The target is polyhydroxyalkanoic acid synthase from Methylobacterium.

Target sequence: MAKPLVVVIPYQIGRAEARRRIDARLGQGRDLVQKAGLTMQDPVWDGDTLAFVVGAMGQTVTGTIAVDDEAARVEVKLPMLLGMFSGKVGQVIADKGGELFAA

Starting minibinder sequence: MNFTILKLSDDFYFLRDGDNAVLSASDGDRVIFAVSFPDPDTGERVIVPVYYDKKDGEFYPDEEYTEYYTDDVIERAKEIAREVLESLQ

Here is the predicted structure of the unmutated complex.
């Protein structure tokens, strides 16, 4: 049973600016994923929640970024065989999210 | 091997060489790997967890998952992990 990985990234920039920064980086993120030989479906906004899907190692990694006024909540469903990396993935999300949302 | 390396963070990498794909991270006294390749007997893609113990210098399969894989698959995964570690040095 694979539990979702959840990372909350606090910020001071507000919901609108956080969403703008995420949108500005979607193309760059897709390009990096594709250069690594992975697959990525176009991310989809549903309200203030962005949904994404990445294919890697024959597995599907799904997740969401729920943007709120003071924080973004990132939820990632890692396949069970990759569960041993959940701590590292969480750390990367927290670090990169913190950099992205820095004032 | 001739890996394409994507650095995810310090000591955390995704590597690819043809059909071989590897996720690699340092974890205290270990380096952990998820080694993925098509099983040569079945054609199905496997993901084999492996770790390198820095204290004794040896590679081990993660015992929780290894009873399902054949010895050949496990040894191939360990071989790939060793080449990844050497590539990252």
């Amino acid at each position: 049973m694979a539990k979702p990985l959840v990372v909350v990234i606090p910020y001071q920039i507000g919901r609108a600016e956080a969403r703008r920064r995420i949108d500005a980086r979607l193309g760059q993120g897709r390009d990096l994923v594709q250069k690594a030989g992975l697959t990525m479906q176009d991310p989809v906004w549903d309200g203030d929640t962005l949904a994404f899907v990445v294919g890697a190692m024959g597995q599907t990694v799904t997740g969401t970024i729920a943007v709120d006024d003071e924080a973004a909540r990132v939820e990632v469903k890692l396949p069970m065989l990759l569960g041993m990396f959940s701590g590292k993935v969480g750390q990367v999300i927290a670090d990169k999210g913190g950099e992205l949302f820095a004032a | 091997m001739n890996f394409t390396i994507l650095k995810l963070s310090d000591d955390f990498y995704f590597l690819r060489d043809g059909d071989n794909a590897v996720l690699s991270a340092s974890d205290g006294d270990r380096v952990i790997f998820a080694v993925s390749f098509p099983d040569p007997d079945t054609g199905e893609r496997v993901i084999v967890p492996v770790y390198y113990d820095k204290k004794d210098g040896e590679f081990y399969p993660d015992e929780e998952y290894t009873e399902y894989y054949t010895d050949d698959v496990i040894e191939r995964a360990k071989e790939i992990a060793r080449e990844v570690l050497e590539s990252l040095q």

All structures and binding effects described here, however plausible, are computed predictions and not measurements.

The first variant carries F12Q. Binder Phe12, on the second strand, lies against Phe85, Lys88, Val89 and Val92 of a target helix. Against the target, this variant is predicted to perform far worse than the starting design, which remains the current lead. No reliable bound arrangement emerges, probably because a polar amide is a poor replacement for an aromatic ring on this largely hydrophobic patch.

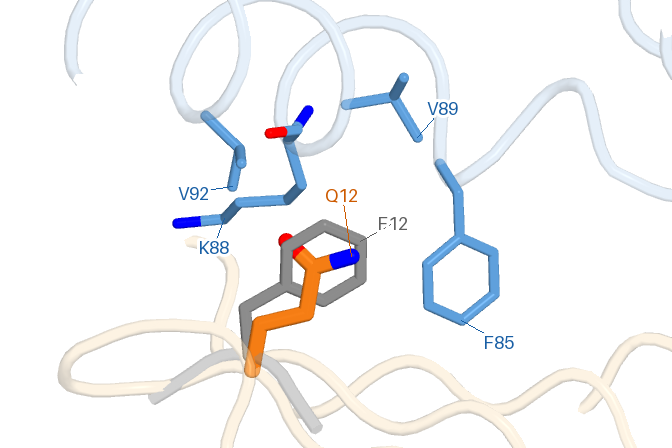
F12Q beside target Phe85, Lys88, Val89 and Val92, with the old side chain in gray, the new in orange and the target residues in blue. These views use one predicted model apiece and draw its polar contacts as dashes; the text goes by what most predictions agree on, which may be fewer bonds.

L6P alters the binder's first strand, where Leu6 rests on target Ala36. With proline in place, the binder is expected to bind worse than the current lead. Pro6 still meets Ala36, but contacts shift elsewhere, with binder Ala21, Ser36 and Arg45 all losing target Met57. Proline lacks a backbone amide hydrogen and may distort the strand.

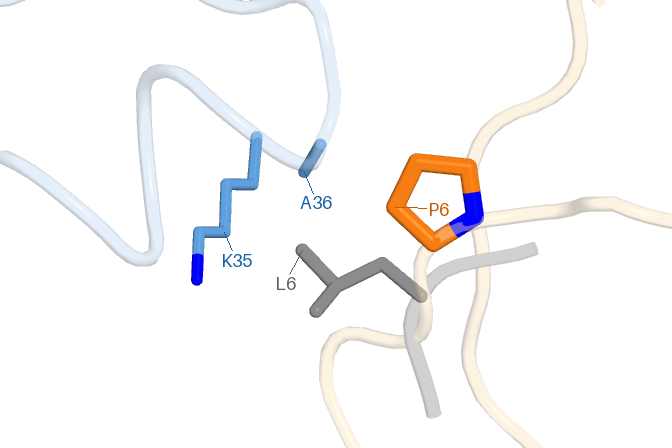
L6P beside target Lys35 and Ala36.

P49A replaces a proline on the binder's fifth strand that touches target Met84. With the current lead as the baseline, predicted affinity is about unchanged, and the substitution is not kept. Ala49 preserves the contact, suggesting that a small nonpolar side chain suffices here.

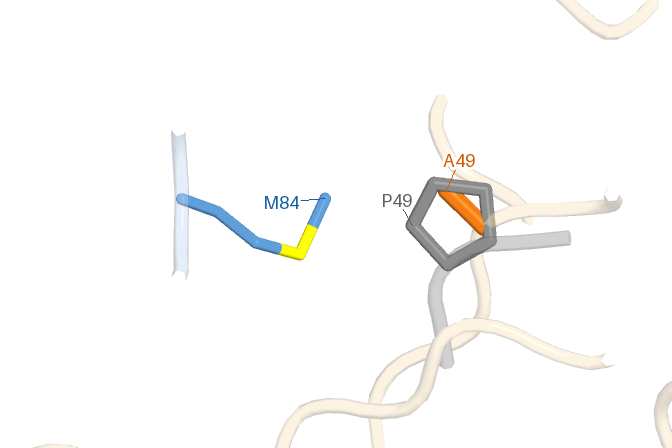
P49A beside target Met84.

A34P falls in the fourth strand, where binder Ala34 faces target Phe85. For predicted binding, the substitution is very harmful, and it is discarded. The binder can no longer be placed on the target with confidence. A likely cause is that proline disrupts the hydrogen bonding of the sheet that presents the binding surface.

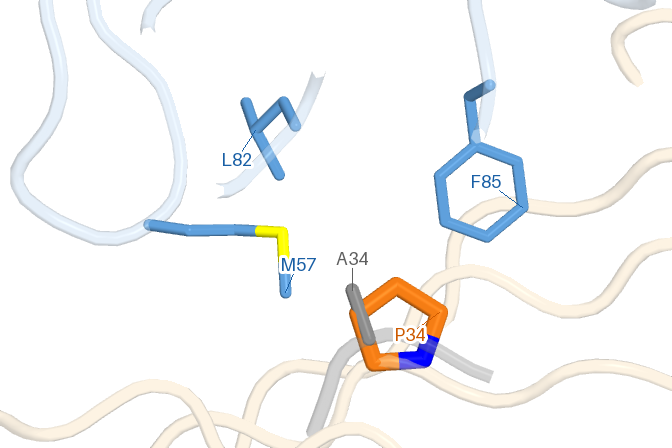
A34P beside target Met57, Leu82 and Phe85.

The next variant pairs L8M with A34V. Binder Leu8 only grazes target Val92 and Lys96, while Ala34 contacts target Phe85. Modelled recognition of the target is about equal to that of the current lead, and neither substitution is retained. Met8 stays peripheral, whereas Val34 reaches target Met57, Leu82 and Met84 as well as Phe85. The wider contact brings no evident net gain in this pairing.

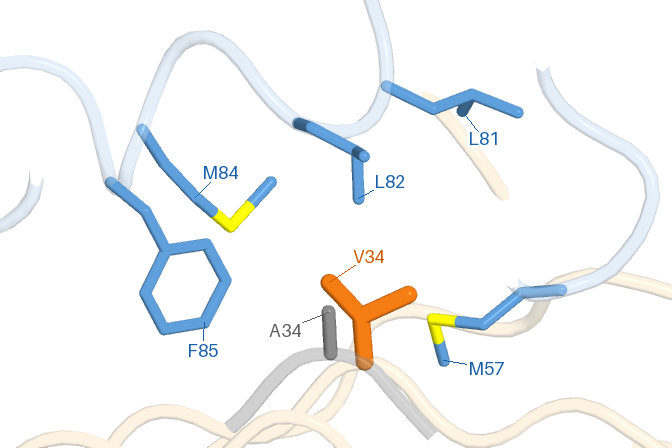
A34V among target Met57, Leu81, Leu82, Met84 and Phe85.

F12L and I32F together alter binder Phe12, on the target helix, and Ile32, which lies against target Met84 and Phe85. The variant is predicted to perform on par with the current lead and is set aside. Leu12 keeps target Lys88 and Val89, Phe32 only brushes Phe85, and binder Asp11 gains contact with Lys88. The contrast with glutamine suggests that hydrophobicity matters more than aromaticity at position 12.

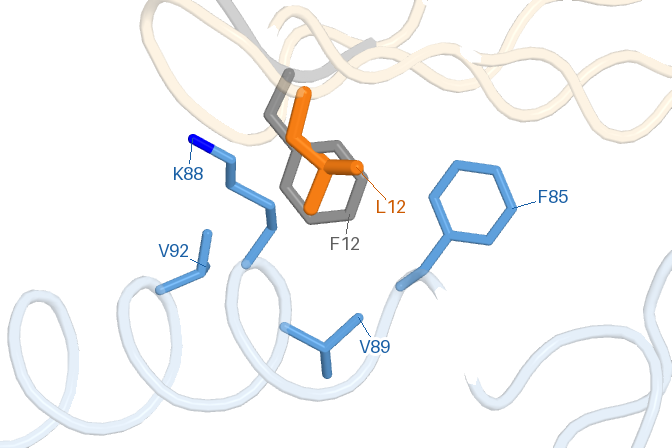
F12L beside target Phe85, Lys88, Val89 and Val92.

F14S is combined with Y65R. Binder Phe14 covers target Ala36, Leu38 and Met57, and the loop residue Tyr65 touches target Leu81. With both in place, the binder is expected to bind about the same, so the current lead stands. Ser14 makes little contact, but Arg65 hydrogen-bonds to the backbone of target Met80 and lies along Leu81 and Gly83. A gain at one site may offset a loss at the other.

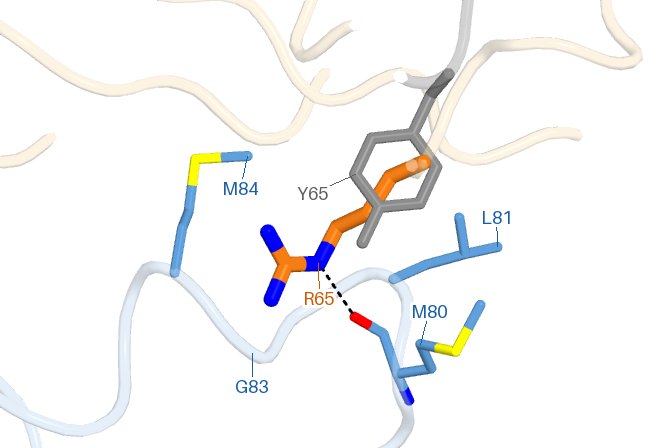
Y65R beside target Met80, Leu81, Gly83 and Met84.

S26T changes a third-strand binder residue whose backbone hydrogen-bonds to target Lys88. The substitution leaves computed affinity near that of the current lead and is not adopted. Thr26 forms the same bond, as is reasonable for an interaction made through the main chain.

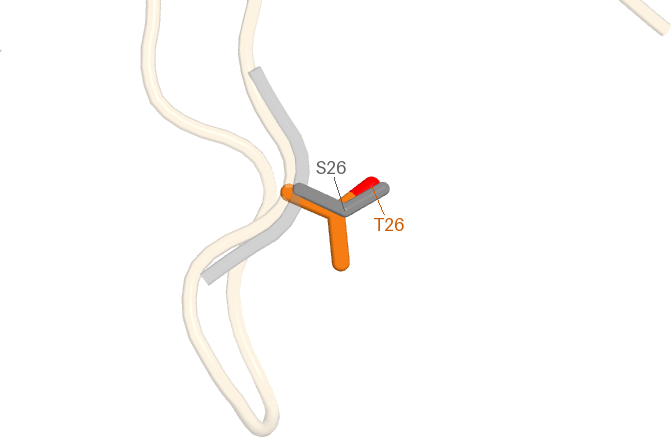
S26T, with no target residue close enough to be drawn.

D10N and L23N change binder Asp10, a loop residue at the fringe of target Lys88, and Leu23, which meets target Phe85 from the third strand. The pair is very harmful to predicted binding and is dropped. No dependable complex is obtained. Placing a polar amide against Phe85 is the likelier cause, although neither substitution is tested alone.

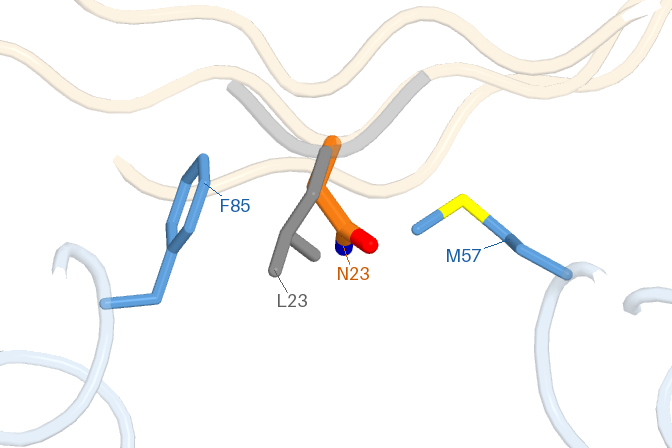
L23N beside target Met57 and Phe85.

D10Q and L23M revisit the same binder residues, near target Lys88 and Phe85 respectively. Predicted recognition roughly equals that of the current lead, which is retained. Gln10 remains marginal and Met23 keeps the Phe85 contact, though binder Phe14 loses target Ala36. Methionine is flexible and nonpolar, so its tolerance supports a preference for leucine-like side chains at position 23.

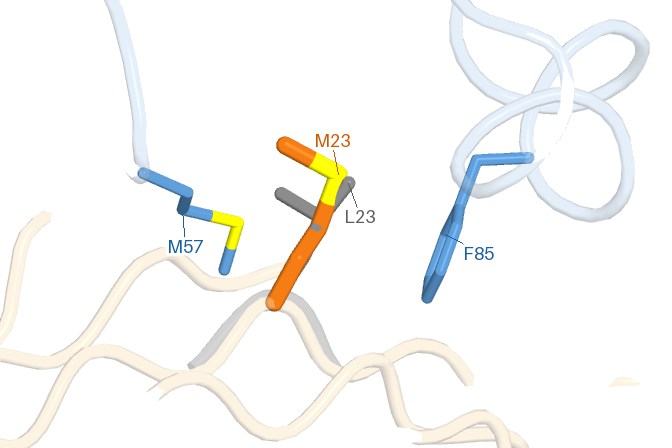
L23M beside target Met57 and Phe85.

L6F comes with S24A. Binder Leu6 sits on target Ala36, and Ser24 scarcely reaches target Phe85. Against the target, this variant is predicted to perform better than the current lead, and both substitutions are carried forward. Phe6 spans target Lys35 as well as Ala36, while Ala24 remains marginal. The larger ring plausibly covers the aliphatic part of the lysine, but a contribution from Ala24 cannot be excluded.

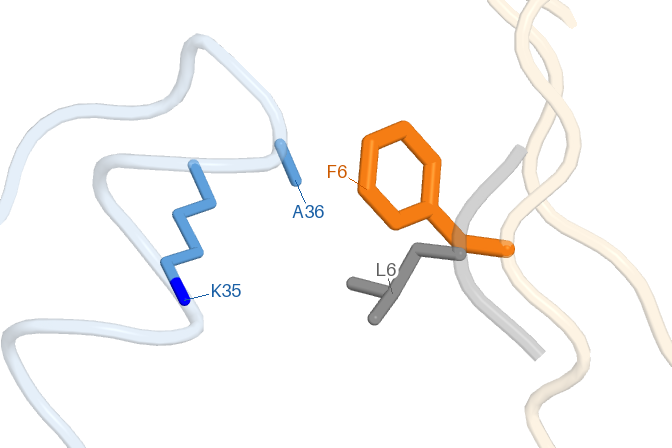
L6F beside target Lys35 and Ala36.

On this background, L8Y and A25L alter binder Leu8, at the edge of target Val92, and Ala25, which sits against target Phe85 and Lys88. With these in place, the binder is expected to bind far worse, and both are rejected. Tyr8 stays peripheral and Leu25 keeps alanine's partners. However, binder Ser26 loses its backbone hydrogen bond to Lys88, which gains a salt bridge with binder Asp11. The bulkier Leu25 may push the strand away from the helix, though its effect is not isolated.

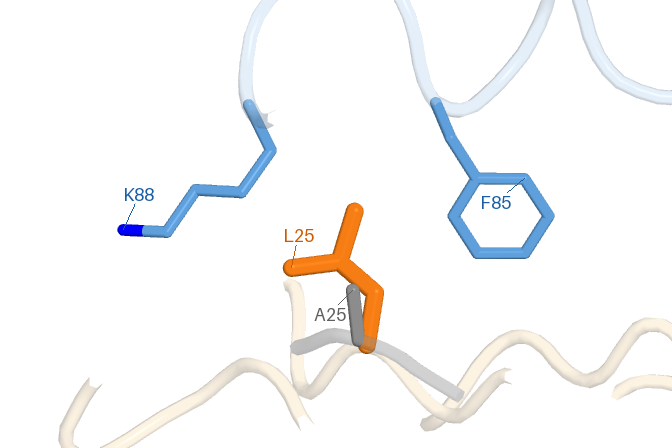
A25L beside target Phe85 and Lys88.

L23Y is paired with I47M. In the current lead, Leu23 contacts target Met57, Leu82 and Phe85, and Ile47 contacts target Gln59, Leu81 and Leu82. Relative to that baseline, the pair lowers predicted affinity and is not kept. Tyr23 hydrogen-bonds to the backbone of target Ala36, and Met47 adds target Met57. Yet binder Phe14 loses target Leu38 and Met57, and Phe12 loses target Val89. The tyrosine may displace these aromatic neighbours, although Met47 could share responsibility.

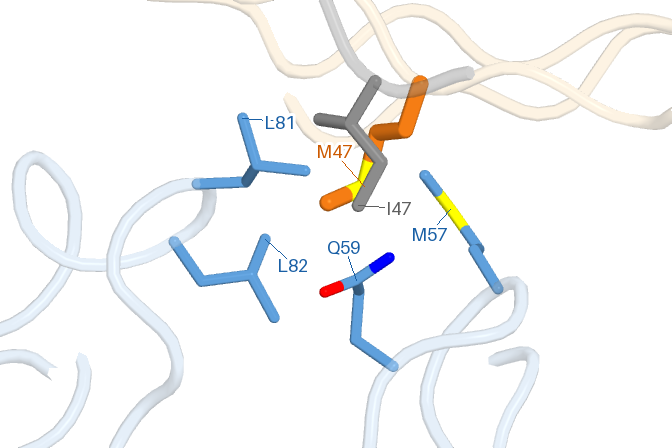
I47M beside target Met57, Gln59, Leu81 and Leu82.

F33V shrinks a fourth-strand binder residue that only skims target Met84 and Phe85. For predicted binding, it is harmful, and Phe33 stays. Val33 is also marginal, binder Leu23 loses target Leu82, and binder Asp11 gains a salt bridge to target Lys88. These shifts do not clearly explain the result; the ring may instead support the binder's own fold.

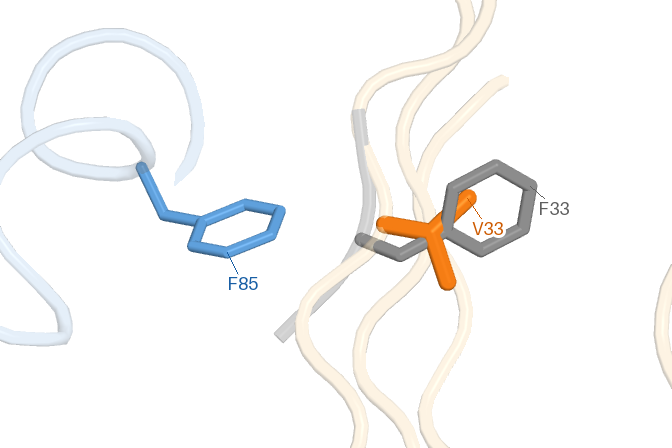
F33V beside target Phe85.

L23R and A24W change adjacent binder residues: Leu23, set among target Met57, Leu82 and Phe85, and Ala24, which hardly meets Phe85. Modelled recognition is far poorer than in the current lead, and the pair is discarded. No convincing binding mode is found. Burying a charge in this hydrophobic patch is probably costly, and the large tryptophan may add strain.

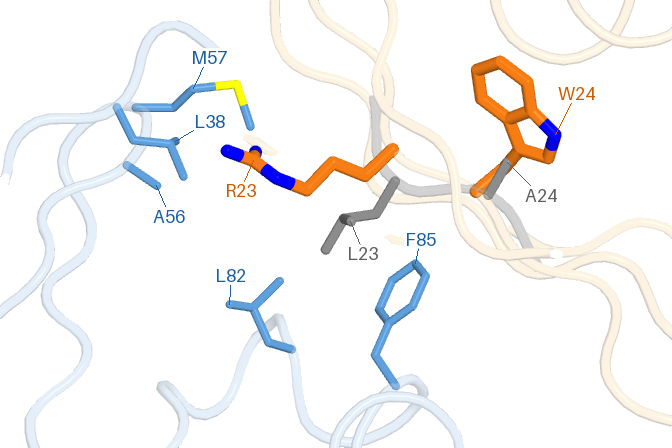
L23R and A24W near target Leu38, Ala56, Met57, Leu82 and Phe85.

A34P is now tried in the current lead, where Ala34 still faces target Phe85. The variant is predicted to perform far worse and is dropped. This time a complex is modelled, with Pro34 touching target Leu82 and Phe85. Binder Ser36 gains a hydrogen bond to the backbone of target Met57, but binder Leu23 and Pro49 lose Leu82 and Met84 respectively. Distortion of the strand again seems likely.

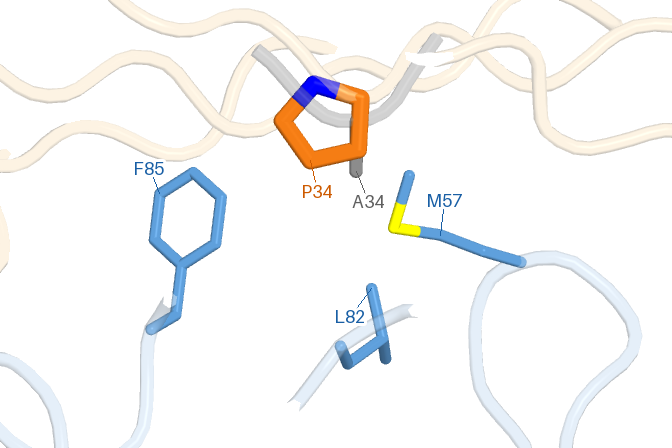
A34P near target Met57, Leu82 and Phe85.

I47L moves a branch point in the fifth-strand binder residue that contacts target Gln59, Leu81 and Leu82. With leucine in place, the binder is expected to bind better, and this variant becomes the current lead. Leu47 keeps those partners and adds target Met57. Nearby, binder Ser36 hydrogen-bonds to the Met57 backbone and Arg45 reaches target Gly58, although binder Leu23 loses Leu82. The gain belongs to this single substitution, whose shape may let the sheet settle closer to the target.

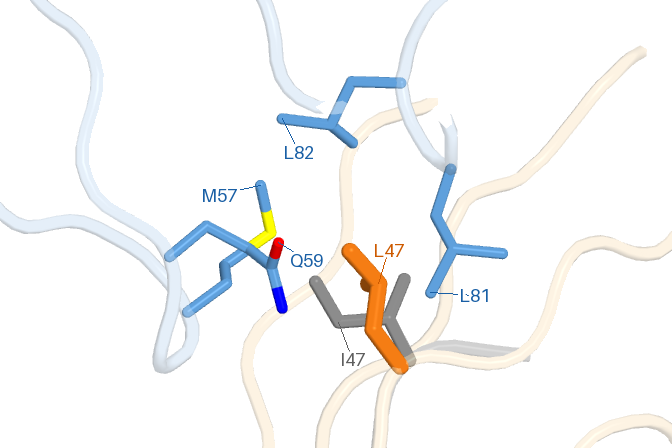
I47L beside target Met57, Gln59, Leu81 and Leu82.

A34V is next made alone, enlarging the binder alanine opposite target Phe85. With the current lead as the baseline, it sharply lowers computed affinity and is rejected. Val34 adds target Leu82 and Met84, but the bond from binder Ser36 to Met57 and the contact of binder Arg45 with Gly58 disappear. Since valine is tolerated in the starting design alongside L8M, its cost appears to depend on context, perhaps because the fit around Leu47 leaves less room.

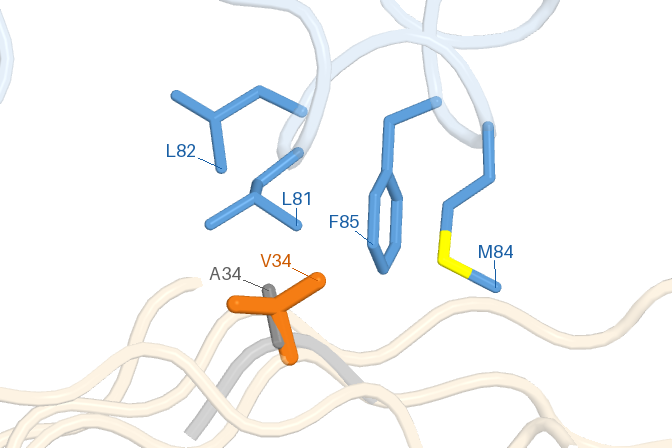
A34V among target Leu81, Leu82, Met84 and Phe85.

S36N and L47N alter binder Ser36, bonded to the backbone of target Met57, and Leu47, which spans target Met57, Gln59, Leu81 and Leu82. The pair is very harmful to predicted binding and is not retained. Asn36 touches Met57 without the hydrogen bond, Asn47 keeps only Leu81, and binder Arg45 and Pro49 lose target Gly58 and Leu81 respectively. Both the missing bond and the reduced nonpolar cover may contribute.

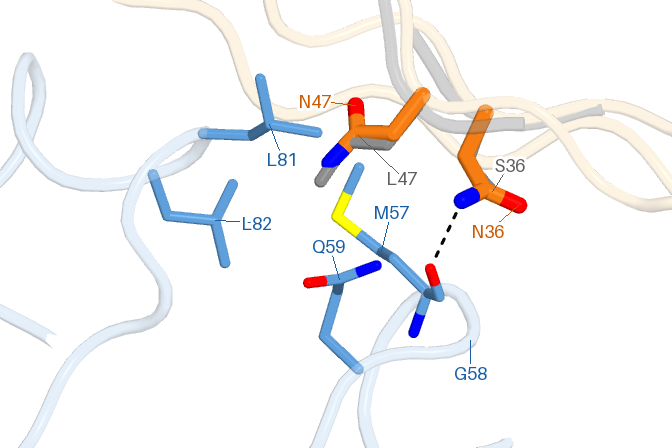
L47N and S36N beside target Met57, Gly58, Gln59, Leu81 and Leu82.

The best design overall carries L6F, S24A and I47L. It is predicted to bind far better than the starting design, and its interface is modelled with confidence.

Final sequence: MNFTIFKLSDDFYFLRDGDNAVLAASDGDRVIFAVSFPDPDTGERVLVPVYYDKKDGEFYPDEEYTEYYTDDVIERAKEIAREVLESLQ

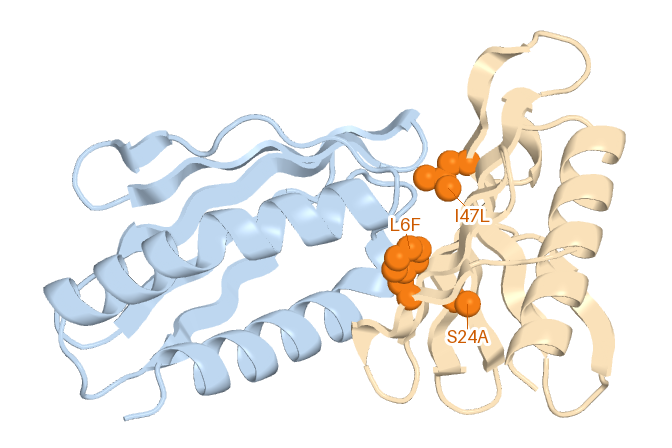
The final complex, with the target in pale blue, the binder in pale orange and the side chains changed by L6F, S24A and I47L as orange spheres.

For this target, the predictions favor an undistorted sheet that lays nonpolar side chains over target Met57, Leu81, Leu82 and the helix around Phe85. Binder position 12 suits a sizeable hydrophobic residue, phenylalanine or leucine, and position 23 suits leucine or methionine. Leucine at position 47 is the most clearly attributable gain. Phenylalanine at position 6, over target Lys35 and Ala36, is favored together with Ala24. Alanine is the safest choice at binder positions 25 and 34, both facing Phe85, where extra bulk can coincide with loss of the hydrogen bonds from binder Ser26 to target Lys88 and from binder Ser36 to target Met57.

There is some latitude at binder positions 26 and 49, and at 14 and 65 when changed together. The predictions disfavor new prolines in the strands, replacement of binder Phe33 by valine, and variants that put polar or charged residues at positions 12, 23 or 47. They favor added contact chiefly when it leaves the neighbouring packing and hydrogen bonds largely intact.